Client: The target is an FeS cluster biogenesis domain-containing protein from Paenibacillus, or one domain of it: MSVSIEVTPGAEEALRRKLDGPSGEAGYIKLIYDTDGCGCAVNGVPALWLVRERGSCDEELPNNASLPMLIDRHQTVFYEERMKLDSGAIAGSFVLSSPQQIYSTHVICSDRRTASEAFLEEE

The starting design is a 75-residue helical minibinder: QILYYIAKKEYKKVLKFGLKKLEKLYKNEESEENKKKYEKTKKIIRALHRIFQTISNAKKFLIIIIIFYYILIII

The predicted pose of the binder on its target:
């Protein structure tokens, strides 16, 4: 894998606060890229999911903050090699960018650790 | 508009096809040929995604999706 992410102190604090939430169990922060916004001039929507388990396609996402971050190895096609995650304008939101582009200024972190069942929601 | 729905549906199909191809190539990456195909397939999917991010014309996008699908088949 050739991607990595720089997490700012504000973003790190926000993520650690979410990890320490009500579930309180060990988990991972998975970077997800949602392309369901297909259509004319629609940008992809990155998101952060707190998950309990690594999926079979998940690999560690190297980061400067020693956070337990994951990325689907095939979704690396959606990103540049060096990314940055910053705290967003609204509490609980984040900005994901690279030197070449801003992927989203409204990345939301959702806690999915309480739903450890299979997630194969096929259409 | 109907054309946007059609383009969205076709883009998702081609994207799923490309990601499935990546998974197959990843599972068989012990060969140098498959490693090269894996990297090439990633570049093609990335290019299609970049076009998806910037294009506003649904007809034009549908044509591009068809071209990229064909490319993904022949590699």
């Amino acid at each position: 894998m050739s991607v990595s992410i720089e997490v700012t102190p504000g973003a790190e604090e926000a993520l650690r606060r979410k990890l320490d939430g009500p579930s309180g169990e060990a988990g991972y922060i998975k970077l997800i890229y949602d392309t369901d916004g297909c259509g004319c001039a629609v940008n992809g929507v990155p998101a952060l999911w707190l998950v309990r388990e690594r999926g079979s396609c998940d690999e560690e996402l190297p980061n400067n903050a020693s956070l337990p971050m994951l990325i689907d190895r095939h979704q690396t096609v959606f990103y540049e090699e060096r990314m940055k995650l910053d705290s967003g304008a609204i509490a609980g939101s984040f900005v994901l960018s690279s030197p070449q582009q801003i992927y989203s200024t409204h990345v939301i972190c959702s806690d999915r650790r309480t739903a450890s069942e299979a997630f194969l929601e096929e259409e | 508009q109907i054309l946007y729905y059609i383009a969205k549906k076709e883009y998702k199909k081609v994207l799923k096809f490309g990601l499935k191809k990546l998974e197959k190539l990843y599972k068989n990456e012990e060969s140098e040929e498959n490693k090269k195909k894996y990297e090439k397939t990633k570049k093609i999917i990335r290019a299609l995604h970049r076009i998806f991010q910037t294009i506003s014309n649904a007809k034009k996008f549908l044509i591009i999706i068809i071209i990229f699908y064909y490319i993904l088949i022949i590699i």

Where does it sit?

Consultant: Its first two helices meet the target's helical stretch R73 to F78, along with Y33, V42, Y79 and E80. All structures and binding outcomes here are computed, not measured. Each mutant is compared with the incumbent, the best design so far.

Client: Binder K42, in helix 2, rests against target V77. Is K42Y predicted to be beneficial, detrimental or neutral?

Consultant: Detrimental. The mutant has no reliable modelled placement, so its contacts cannot explain why.

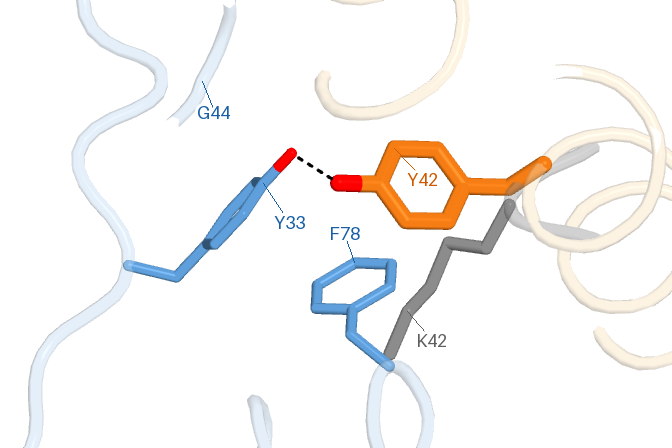
K42Y with target Y33, G44 and F78, the old binder overlaid on the new pose, showing the old side chain gray, the new orange and target residues blue. These views use one predicted model apiece and draw its polar contacts as dashes; only those that persist from model to model count as bonds in the text.

Client: L19, in helix 1, only grazes target H74. Should I expect L19M to boost binding?

Consultant: Yes, a boost is predicted, and this becomes the incumbent. The pose shifts, and M19 lies against target H74, Q75 and F78. Flexible methionine probably reaches surface that branched leucine cannot.

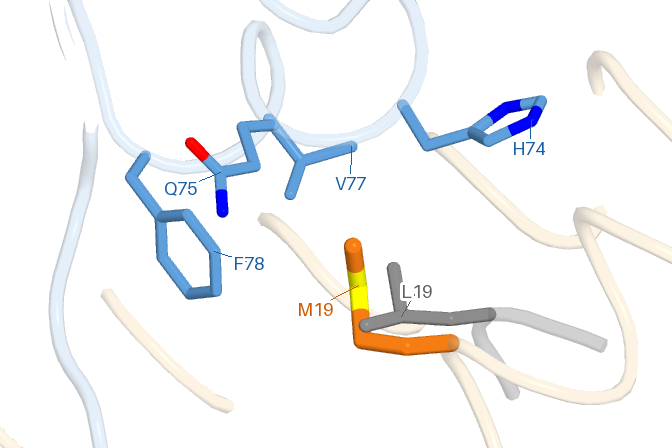
L19M with target H74, Q75, V77 and F78.

Client: K42 now hydrogen-bonds to target T76 besides touching V77. How does K42N fare against the incumbent?

Consultant: Far worse in the prediction, with no trustworthy pose. Short, polar asparagine probably covers the target's valine poorly.

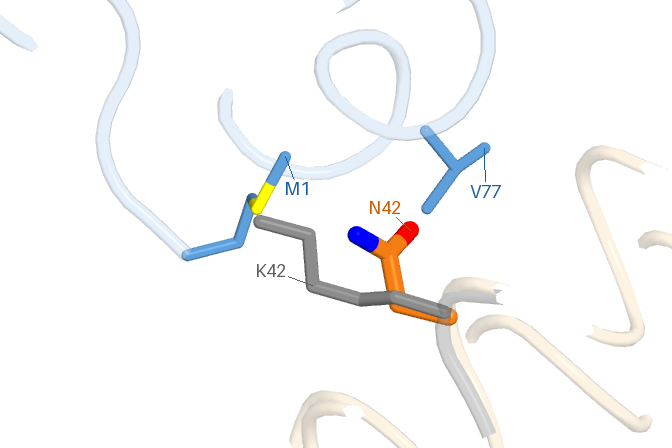
K42N with target M1 and V77, the old binder overlaid on the new pose.

Client: Take E23Q, K42T and R46K together. E23 brushes target H74, and K42 contacts T76 and V77. In helix 2, R46 touches target M1 and V77, bonds to the V77 and Y79 backbones, and pairs with E80. Is this mutant predicted to bind better?

Consultant: No, predicted worse. Q23 settles against target H74, but T42 keeps only V77, and K46 only the Y79 bond. Lysine probably cannot reproduce arginine's branching hydrogen bonds, though no change is isolated.

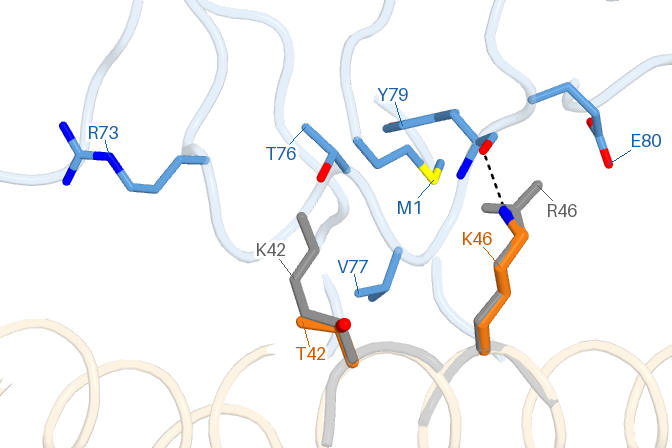
R46K and K42T with target M1, T76, V77, Y79 and E80.

Client: Further along helix 2, R50 forms a salt bridge with target E80, F52 touches target V42 and N43, and Q53 bonds to target Q101. Which label fits R50S, F52Y and Q53T together?

Consultant: Strongly detrimental, as modelled, with no dependable placement. Losing the charge pair may matter, but any of the three could contribute.

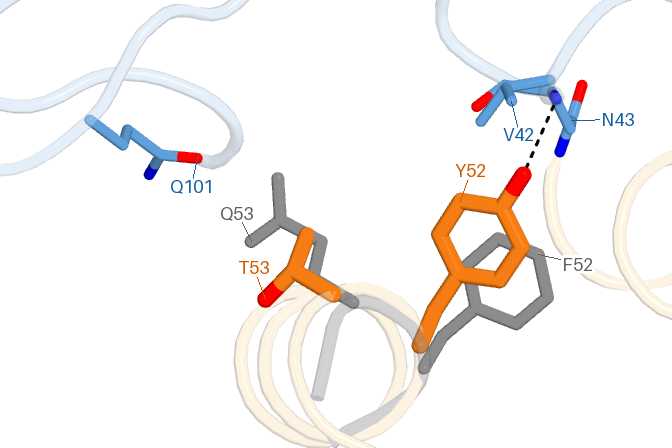
F52Y and Q53T with target V42, N43 and Q101.

Client: Should I expect a boost from Q53H alone, replacing the partner of target Q101?

Consultant: No, expect a decline. H53 only skims target N43 and Q101. Binder K12 gains a bond to target A41's backbone, but L22 leaves target H74 and R46 loses its V77 backbone bond. The rigid ring probably cannot match glutamine's bonding geometry.

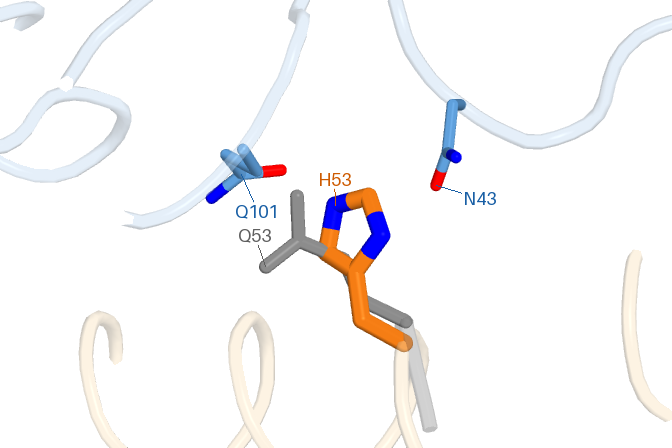
Q53H with target N43 and Q101.

Client: In helix 1, L22 and Y26 lie against target H74, which E23 grazes. Y26 also touches and hydrogen-bonds to target R73. How do L22V, E23Q and Y26M fare together?

Consultant: Much worse, by prediction, and the pose is uncertain. Methionine lacks tyrosine's ring and hydroxyl, a plausible cause that cannot be separated from the other changes.

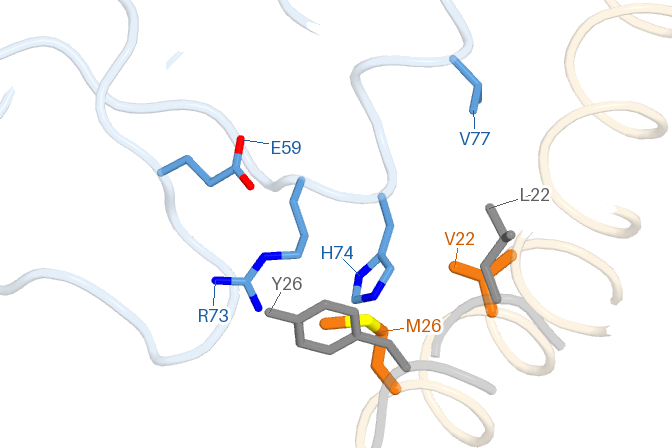
Y26M and L22V with target E59, R73, H74 and V77.

Client: K42F replaces the lysine contacting target T76 and V77. Is it predicted to be the better binder?

Consultant: Yes, predicted better, and it is carried forward. F42 gives up the hydrogen bond but nestles against target M1, T76 and V77. Binder M19 also reaches V77, and K12 bonds to target T35's backbone. A broad nonpolar face seems to suit this patch. Tyrosine's hydroxyl may not fit, although that mutant also lacks L19M.

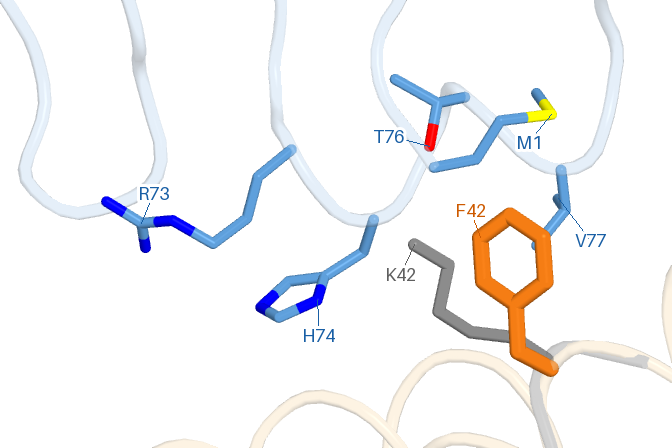
K42F with target M1, T76 and V77.

Client: In helix 1, K8 bonds to target G39's backbone and L15 touches target F78. Binder I74, in helix 3, has no steady contact. Are K8R, L15I and I74H together beneficial, detrimental or neutral?

Consultant: Beneficial in the prediction, so all three join the incumbent. R8 lies against target A41 and bonds to its backbone, I15 keeps F78, and binder H74 still has no steady partner. Binder K16 gains a salt bridge to target D36, while K12 loses its T35 bond. Arginine may grip the loop better, but the credit cannot be assigned.

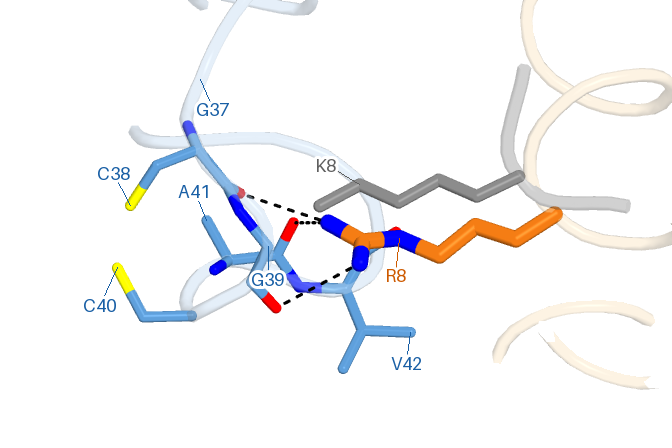
K8R with the target loop from G37 to V42.

Client: Y38, in helix 2, touches and hydrogen-bonds to target H74. Should I expect Y38N to boost binding?

Consultant: No, expect a steep decline, with no convincing pose. Asparagine can hydrogen-bond, but probably lacks the necessary reach and ring surface.

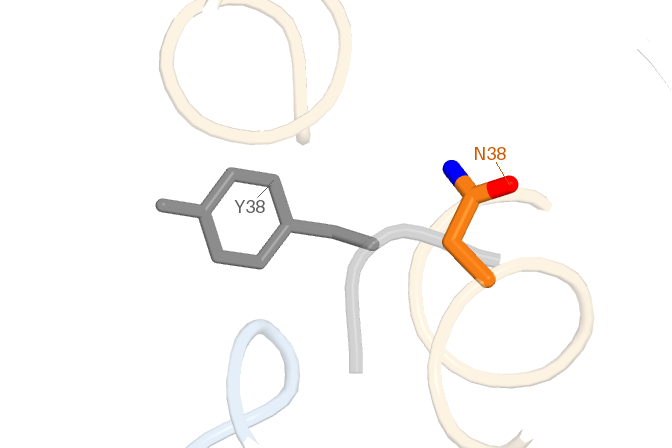
Y38N, with the old binder overlaid on the new pose.

Client: How does Q53S fare, shortening the side chain that bonds to target Q101?

Consultant: It is predicted to fare worse. S53 merely brushes target N43 and seems too short to reach Q101.

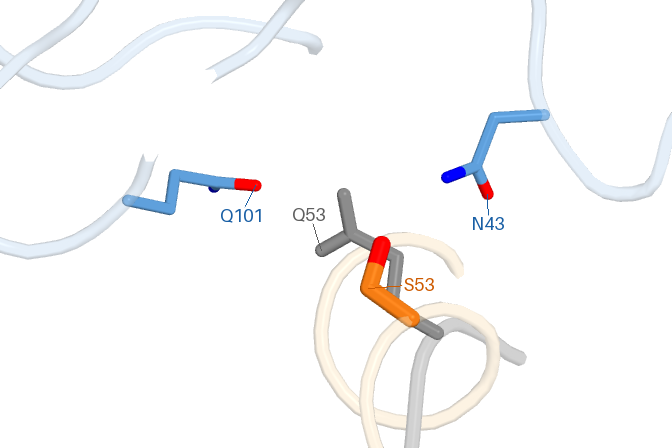
Q53S with target N43 and Q101.

Client: Binder R8, F52 and Q53 contact target A41, N43 and Q101, respectively. Is the mutant with R8T, F52W and Q53N predicted better?

Consultant: No, predicted far worse, and it cannot be placed reliably. Two side chains shorten while one grows, so lost reach or crowding could be responsible.

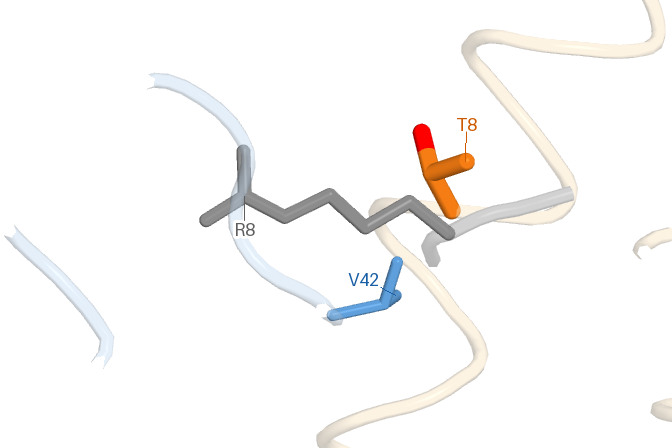
R8T with target V42, the old binder overlaid on the new pose.

Client: R8 holds target A41, Y26 holds target R73 and H74, and R46 holds target M1, V77 and Y79. Which label suits R8L, Y26L and R46K together?

Consultant: Strongly detrimental, as computed, with no credible pose. Altering three hydrogen-bonding residues may loosen several anchors at once.

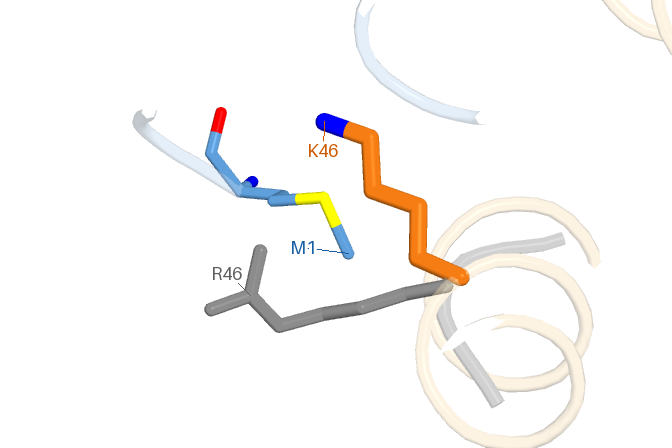
R46K with target M1, the old binder overlaid on the new pose.

Client: Q53 still bonds to target Q101. Should I expect a boost from Q53H on the present incumbent?

Consultant: No, expect a decline. H53 now touches and bonds to target N43, but the Q101 bond goes, and binder R46 again loses its V77 backbone bond. The new partner apparently does not compensate.

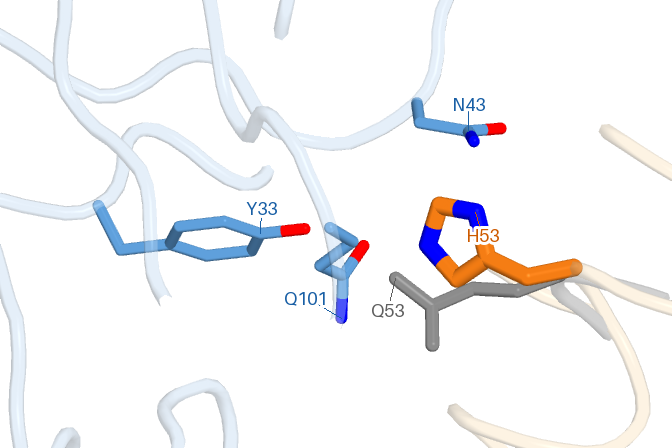
Q53H with target Y33, N43 and Q101.

Client: R8 contacts target A41, L22 target H74, and H49, in helix 2, target Y33 and F78. How do R8N, L22M and H49E fare together?

Consultant: Far worse in the model, with the placement unresolved. Glutamate's charge may sit badly beside two aromatic rings, though the other changes cloud that reading.

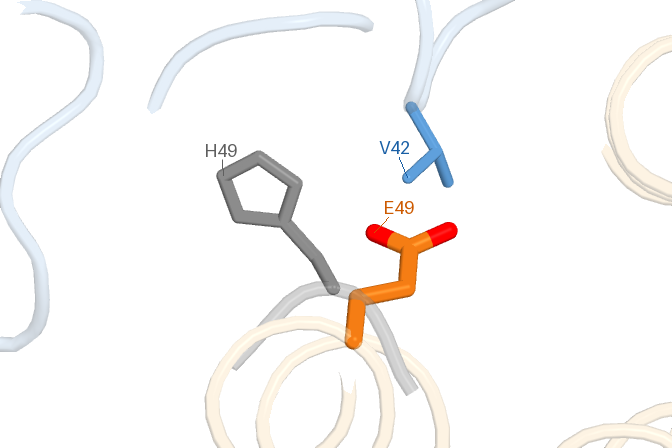
H49E with target V42, the old binder overlaid on the new pose.

Client: L22 touches target H74, E23 skims target C57 and H74, and Y26 engages target R73 and H74. Is the mutant with L22H, E23S and Y26E predicted better?

Consultant: No, predicted much worse, without a settled pose. These polar replacements probably strip away packing that a possible charge pair with target R73 cannot replace.

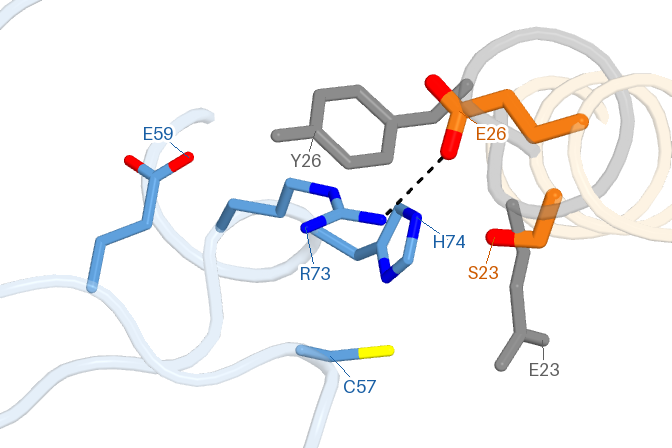
Y26E and E23S with target C57, E59, R73 and H74.

Client: R46 lies against target M1 and V77 and bonds to the V77 and Y79 backbones. Is R46F beneficial, detrimental or neutral?

Consultant: Severely detrimental, by prediction, with no reliable complex. The likely reason is that phenylalanine's side chain cannot donate those hydrogen bonds.

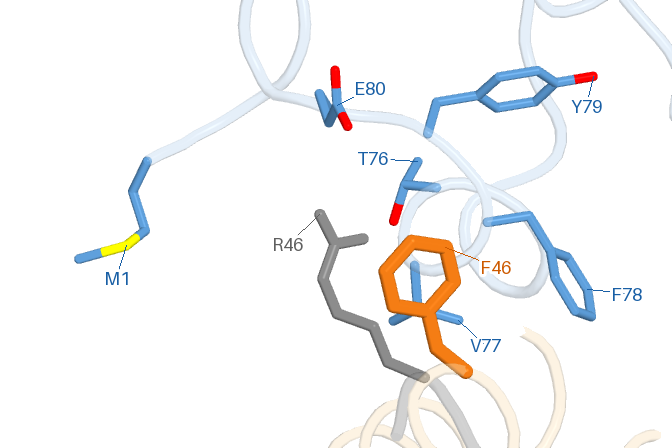
R46F with target M1, V77, Y79 and E80.

Client: Which design is best overall?

Consultant: The one carrying K8R, L15I, L19M, K42F and I74H. Its modelled interface is confident, and it is predicted to bind far better than the start: QILYYIARKEYKKVIKFGMKKLEKLYKNEESEENKKKYEKTFKIIRALHRIFQTISNAKKFLIIIIIFYYILIHI

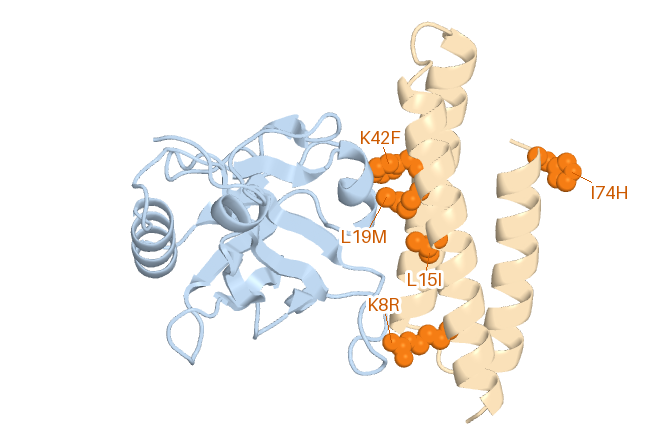
The whole final complex, target pale blue and binder pale orange, with side chains that differ from the start as orange spheres.

Client: So what does this target want from a binder?

Consultant: The predictions favor nonpolar coverage of the target's helix, especially V77 and F78. Methionine at binder position 19 and phenylalanine at 42 each help as single changes, while binder I15, L22, I45 and H49 complete that surface.

They also favor long hydrogen-bonding side chains around it: binder Y38 for target H74, R46 for the target's V77 and Y79 backbones, and Q53 for target Q101. Binder Y26 on target R73, R8 on A41, R50 on E80 and F52 on N43 look worth keeping, though their evidence comes from combined changes.

They disfavor asparagine at 38 or 42, phenylalanine at 46, serine or histidine at 53 and, at least in the starting design, tyrosine at 42. Replacing several polar anchors together also fares poorly in the predictions.